# Editing a minibinder against D-amino acid aminotransferase

The surface covered on this bacterial D-amino acid aminotransferase joins exposed strands, proline-containing loops and neighbouring helices. A 63-residue minibinder lies across it with two helices and a tail.

Target sequence: MYAMQYEITLPADYDMQVIRRRVAAKAPALDNLPGLGLKAYLIRERGVDGSPVNQYAPFYLWASIEGMGGFLWGGDGFGGVVGSFGRPPVRHWTGVACLAGPDRGGAPSHATRHTEPLPADADPANLVAEAVMELRGHARRPGIHTAALAVDPWSWELVRFTLWTDPAPAENAPLYQVLHLSTPQLRDITRAA

Starting binder: EKTDEEEFEENFALYIKSQYPNLDLDDEDDKIIYKKARKYYRQFMKKYFARKRGGLDDDDFIF

Predicted starting complex, target first:
Amino acid sequence: MYAMQYEITLPADYDMQVIRRRVAAKAPALDNLPGLGLKAYLIRERGVDGSPVNQYAPFYLWASIEGMGGFLWGGDGFGGVVGSFGRPPVRHWTGVACLAGPDRGGAPSHATRHTEPLPADADPANLVAEAVMELRGHARRPGIHTAALAVDPWSWELVRFTLWTDPAPAENAPLYQVLHLSTPQLRDITRAA
Amino acid sequence: EKTDEEEFEENFALYIKSQYPNLDLDDEDDKIIYKKARKYYRQFMKKYFARKRGGLDDDDFIF
């Protein structure tokens, strides 16, 4: 699986209700998109949960390379973003693991994204194996819908992404609000914690 | 009333801090990232100002 995210940082005085209405109107169209494991429709609102910015930053887990490529340059998906906002940088990570939490059956309200570099002086295989063990322990916590781990070998950046059904612990800043979740192939990429 | 350039600089500062919180402008590779980020955000704000002045609020960006 492949993790992907782009971040649209909107002006400080932007009315985030515009984003909420657009997501409510348009997001259900992707609830059956082939190749999509999940899409979390994430925002940050200035002054909410300590956020300094207004941001729309959807996070994706792709079940296939063809699905990701089709979205980015193969059709009506990402072209709409480019037309409206210019072409933002798109972060992507090679998927390592995606685990179901105890609250997989619930509706997530918040998400966290934590990134860190893998140390240059250690074997990536050992670092990733340790990170998977930590993910398993993390994913068993109450309030977790989904916990994912991925690595970008260009920068050696590790990402941990968590969907929460309850407000996340304060130590997991920054905190995103989840406006919608599309999960057409989440079962195909998910393992039990 | 703020000028377009003043509004750009304020919002770009928020963007760069959010997107690249650990950016070091004494690092040559990070200077390149900063310049590319500024070019992108100029394009973004140019489109935003054009829509705001045109009275258009209908975007098909949702993906």

All structures and outcomes here are predictions, with no affinity measurements behind them. Each mutant is built from the running best, initially the starting binder. Residues belong to the binder unless labelled as the target's.

## Y15H/Y40H/K47E/D58G

In the helices, Y15 rests on target T9, Y40 covers the target's G86–P89 loop, and K47 hydrogen-bonds to the backbone of target G83. In the tail, D58 grazes target R22.

With these edits, predicted binding comes out far weaker than for the running best. No reliable pose emerges, though smaller rings and a reversed charge may undermine both helices' contacts.

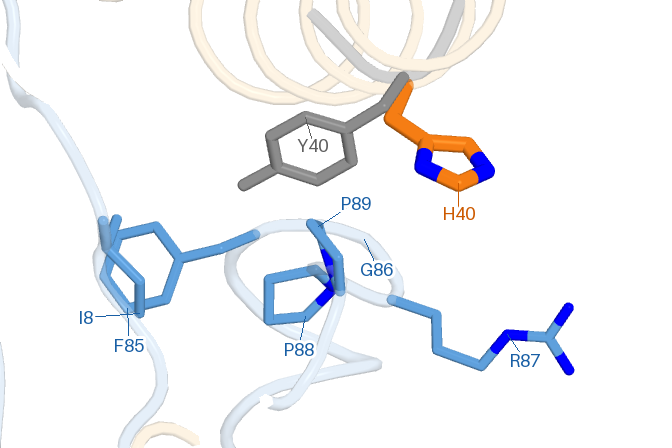
Y40H, with the old side chain gray, the new one orange, and target I8 and F85–P89 blue. These views use one predicted model apiece and draw its polar contacts as dashes; a bond that most other predictions lack is treated as absent in the text.

## Y15K/Y48F/D60W/I62W

Y15 meets target T9, and Y48 in helix 2 meets target P11 and Y14. In the tail, D60 skims target K26 and G80, while I62 contacts target R22, V23 and Y56.

Computed affinity falls sharply. K15 and F48 keep their partners, W60 reaches target I8, L10 and F85, and W62 moves to target K26. F44 loses target L10 and P11, suggesting that W60 competes with it for space.

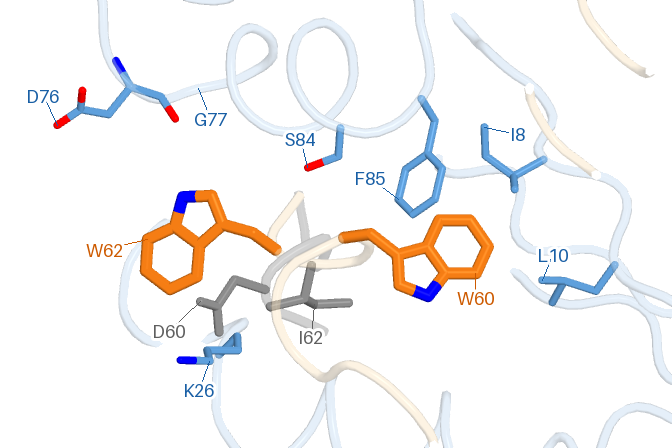
D60W/I62W near target I8, L10, K26 and F85, with the old binder laid onto the new pose.

## Y15E/Y40Q/M45F/K47R

These edits alter Y15 on target T9, M45 on target P11, and Y40 and K47 around target G86.

The predicted outcome for binding is a steep decline. The binder cannot be placed with confidence, so lost tyrosine packing is only a possible cause.

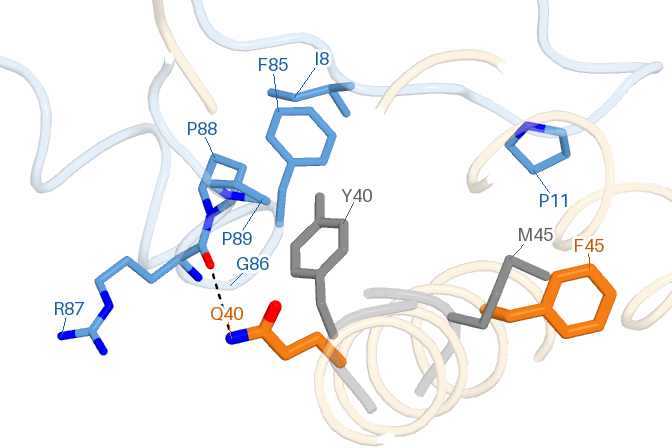
Y40Q/M45F beside target P11 and F85–P89.

## N11Q/L14K/Y41R/Y48R

N11 and Y41 hydrogen-bond to the target backbone at A12 and T9, respectively. L14 brushes target A12, P52 and V53, and Y48 lies against target P11 and Y14.

In this mutant, interaction is expected to be strongly disfavoured. Its pose is uncertain, but three added positive charges may suit these largely uncharged contacts poorly.

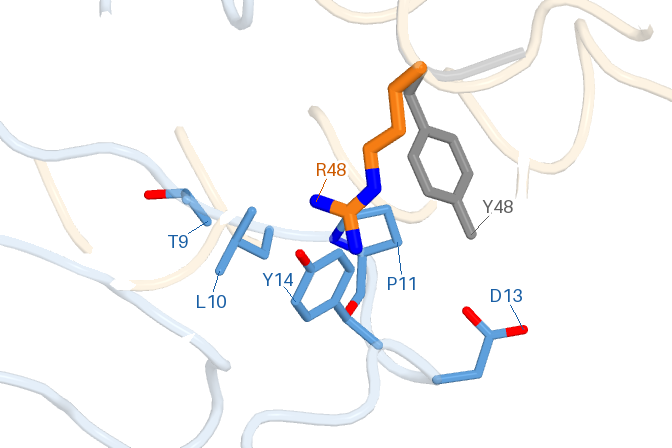
Y48R near target P11, D13 and Y14, with the mutant laid onto the earlier pose.

## F44R

F44, in helix 2, nestles against target L10, P11 and F85.

The mutant is modelled as much the weaker binder. The arginine keeps target F85 and bonds to the backbone of target T9, while Y48 and K52 engage target D13. Placing a charge among hydrophobic side chains probably costs more than these bonds repay.

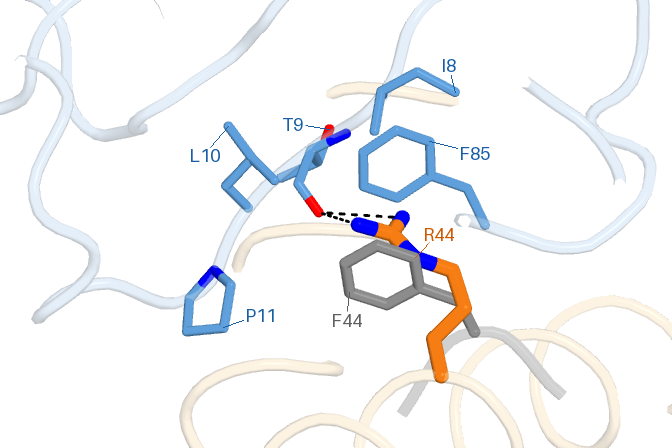
F44R among target T9, L10, P11 and F85.

## Y15K

Y15 projects from helix 1 onto target strand residue T9.

With Y15K alone, predicted binding comes out weaker. Lysine still reaches target T9, but Q19 rearranges its hydrogen bonds and K47 loses packing against target G83 and F85. A flexible chain may support the interface less well than a flat ring.

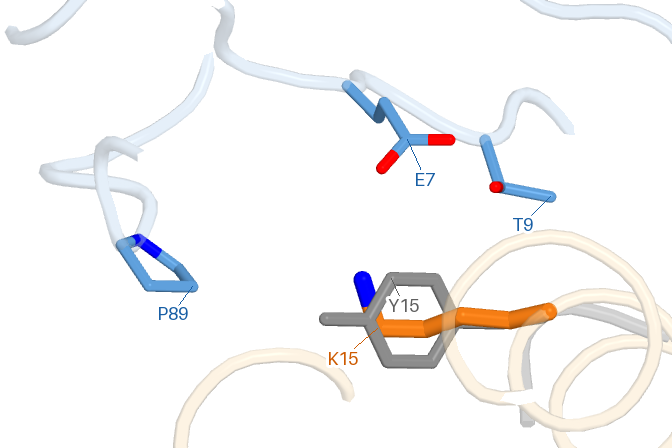
Y15K beside target E7, T9 and P89.

## F44L

This edit trims the aromatic side chain touching target L10, P11 and F85.

Computed affinity rises, and F44L joins the running best. Leucine retains target F85, Y48 gains a hydrogen bond and K52 a salt bridge to target D13, and F63 meets target R22. Those bonds to target D13 also appear with F44R, so a smaller, still hydrophobic side chain is the likelier explanation.

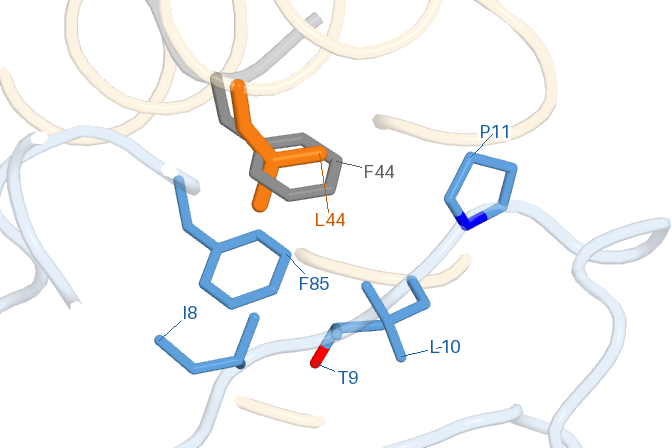
F44L among target L10, P11 and F85.

## Y40R/M45A/F61L/I62M

Y40 covers target G86–P88, and M45 touches target P11. In the tail, F61 contacts target R22, S84 and F85, while I62 now skims target G77, G80 and V81.

The modelled outcome is a large decline in binding. No dependable pose results; removing two rings and shortening M45 plausibly sacrifices too much packing.

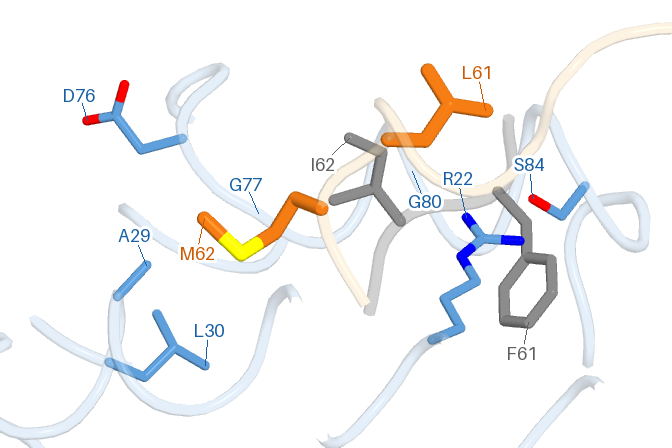
F61L/I62M near target R22, G77, G80 and S84.

## D59Y

Tail residue D59 hydrogen-bonds through its backbone to target R22.

Under D59Y, interaction is predicted to be essentially unaffected, and the edit is not kept. Tyrosine adds contact with target F85 to no evident benefit. The backbone bond persists, which may explain the tolerance.

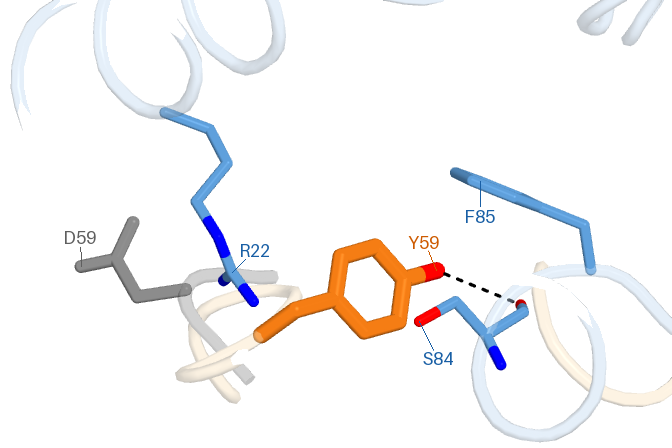
D59Y beside target R22, S84 and F85.

## Y15S/Y40W/D60E/I62V

Y15 sits on target T9 and Y40 on target G86–P88. D60 lightly touches target R22, as I62 does the region around target G80.

This mutant is the weaker binder by prediction. S15 keeps target T9, W40 spreads onto target I8, F85 and P89, and V62 meets target R22. However, the pose shifts and N11, Q19 and K47 lose hydrogen bonds, perhaps outweighing the added packing.

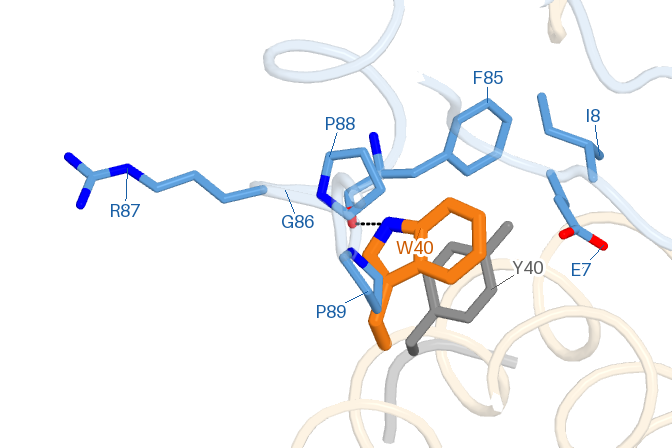
Y40W against target I8 and F85–P89.

## L14F/Y40R/Q43D/F61E

L14 grazes target V53 and its surroundings, and Q43 skims the target loop that Y40 covers. F61 leans on target R22, S84 and F85.

With these edits, computed binding comes out far weaker. There is no trustworthy pose to explain why, though swapping packed rings for charges is a reasonable suspect.

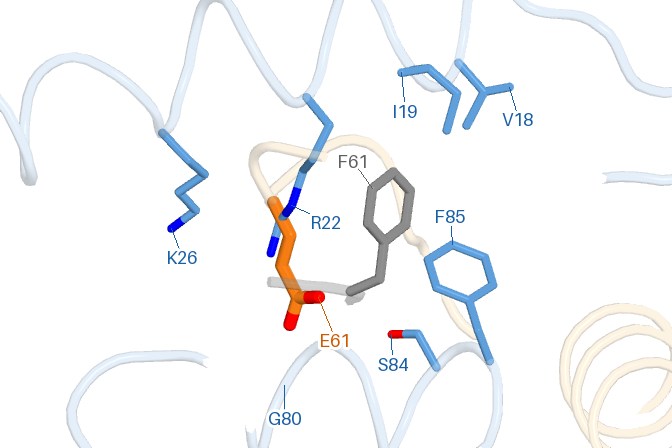
F61E near target R22, S84 and F85, with the mutant laid onto the earlier pose.

## E7P/S18R/I62F/F63I

In helix 1, E7 lies near the similarly charged target D13, and S18 brushes target R44, V53 and Q55. I62 makes only glancing contacts, while F63 meets target R22, V23, K26 and Y56.

Predicted affinity falls steeply, although F62 packs extensively and I63 gains backbone bonds to target K39 and Y56. R18 probably repels target R44, and proline may disturb helix 1.

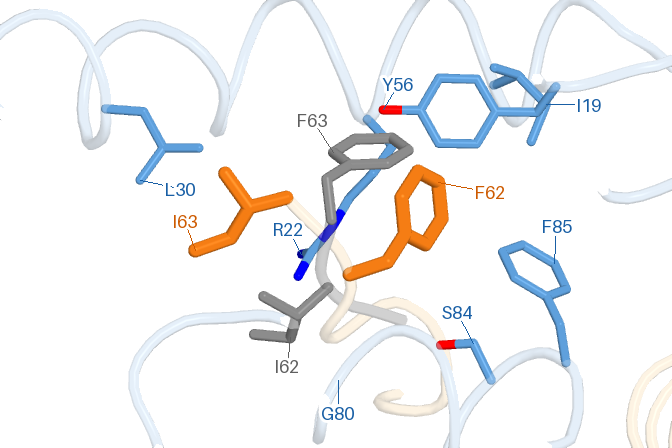
I62F/F63I among target I19, R22, L30, Y56 and F85.

## E7D/Y20Q/L44A/K47M

E7 neighbours target D13, and loop residue Y20 grazes target P89. L44 touches target F85, while K47 runs along target G83–F85.

The computed outcome for binding is a marked decline. A44 and M47 still reach target F85, but D7 and Q20 have no stable partners and the bonds to target D13 vanish. Alanine may be too small, and methionine cannot replace lysine's hydrogen bond to target G83.

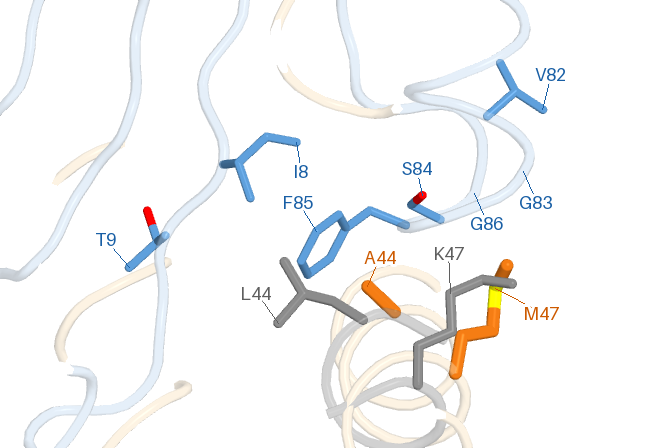
L44A/K47M beside target G83–G86.

## N11L/Y15T/S18F/D58L

N11 contacts target P11 and bonds to the backbone of target A12, and Y15 covers target T9. S18 skims target R44, V53 and Q55, and D58 target Y14 and V18.

Interaction is expected to be heavily disfavoured. L11 moves to target T9 and L10, T15 keeps target T9, F18 finds target P52, and L58 disengages. Losing asparagine's hydrogen bond and tyrosine's ring could both contribute.

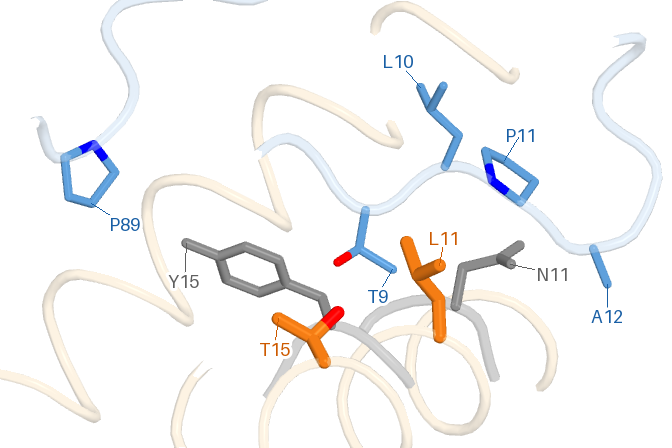
N11L/Y15T along target T9–A12.

## Q43S/L44I/D59E/F61Y

Q43 brushes target G86 and R87, L44 and F61 share target F85, and D59's backbone bonds to target R22.

The mutant is modelled as a far weaker binder. I44 keeps target F85, but K47 loses it, as does Y61, which moves to target G80 and takes over the bond to target R22. Poorer coverage of target F85 may be responsible.

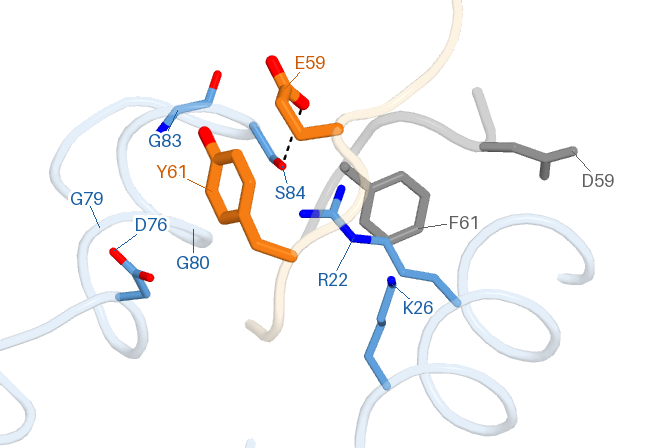
D59E/F61Y near target R22, G80 and S84, with the old binder laid onto the new pose.

## S18D/Q19M/D59F/F63I

S18 just reaches target R44, V53 and Q55, and Q19 hydrogen-bonds to target E7 and R91. D59 and F63 both contact target R22.

With these edits, predicted binding comes out stronger, and all four enter the running best. D18 forms a salt bridge with target R44, hydrogen-bonds to target Q55 and presses against target V53. M19 rests on target E7, F59 keeps the backbone bond, and I63 sits loosely. Charge pairing at D18 is an attractive explanation, but no mutant isolates it. K52's salt bridge disappears, suggesting it is dispensable.

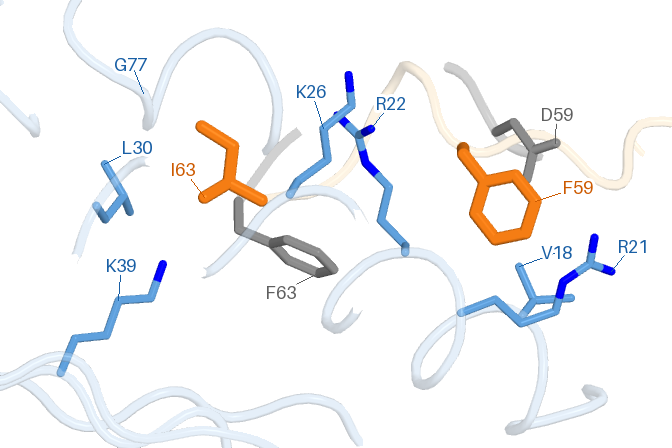
D59F/F63I near target R22, K26, L30 and K39.

## Y15P

Y15 still lies over target T9, from within helix 1.

Modelled affinity falls sharply. The pose shifts, P15 meets target V53, and N11 trades its usual contacts for others. Proline lacks a backbone amide hydrogen, so it probably distorts the helix as well as removing the aromatic ring.

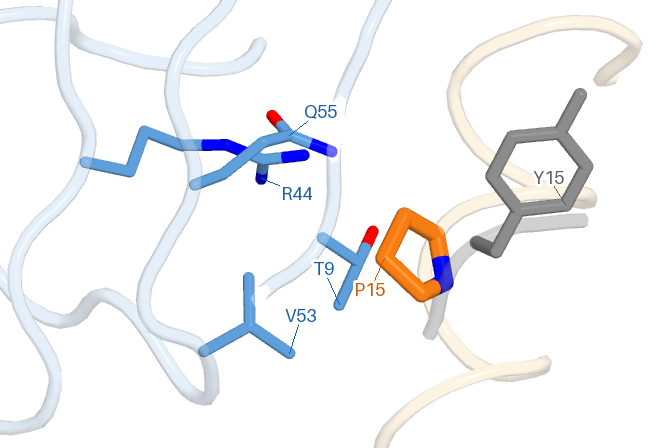
Y15P with target T9, R44, V53 and Q55, with the old binder laid onto the new pose.

## Y40F

This edit removes only the hydroxyl from the ring covering target G86–P88.

The predicted outcome for binding is a decline. F40 keeps target R87 and P88 but exchanges target G86 for F85, and K47 loses packing against target G83. The hydroxyl may help position the ring, although no lost hydrogen bond accounts for the result.

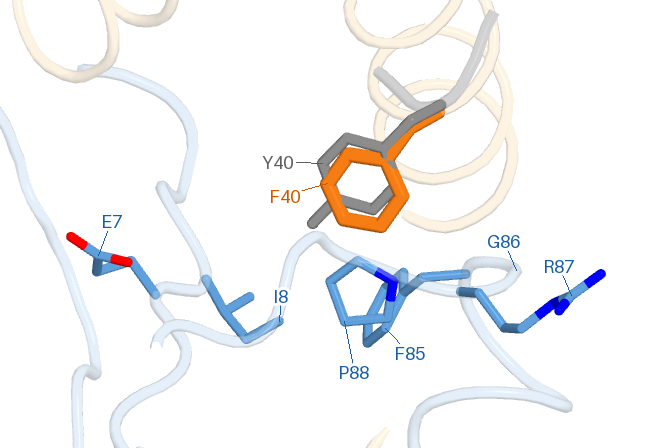
Y40F against target F85–P88.

## The final design

The overall best carries S18D/Q19M/F44L/D59F/F63I and is predicted to bind far better than the starting binder.

Final sequence: EKTDEEEFEENFALYIKDMYPNLDLDDEDDKIIYKKARKYYRQLMKKYFARKRGGLDDFDFII

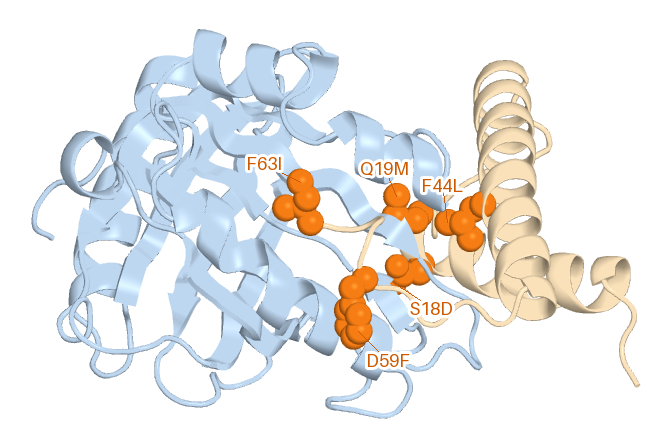
The final complex, with the target pale blue, the binder pale orange and the side chains changed from the start as orange spheres.

## What this target wants from a binder

On helix 1, the predictions favour tyrosine at 15 over target T9. The best design also keeps N11 bonded to the backbone of target A12 and places an acid at 18 opposite target R44, with methionine beside it, though these choices are tested only in combinations.

On helix 2, single edits support tyrosine over phenylalanine at 40, against target G86–P88, and leucine at 44, against target F85. Y41, K47 and R51 supply hydrogen bonds to the target backbone, while M45 and Y48 cover target P11. In the tail, F61 appears worth keeping against target F85, whereas position 59 bonds through its backbone and accepts aromatic side chains.

The predictions disfavour proline or lysine at 15 and arginine at 44. Less directly, they warn against a positive charge at 18, charges in place of packed rings, and extra bulk that gains contacts while disrupting existing hydrogen bonds.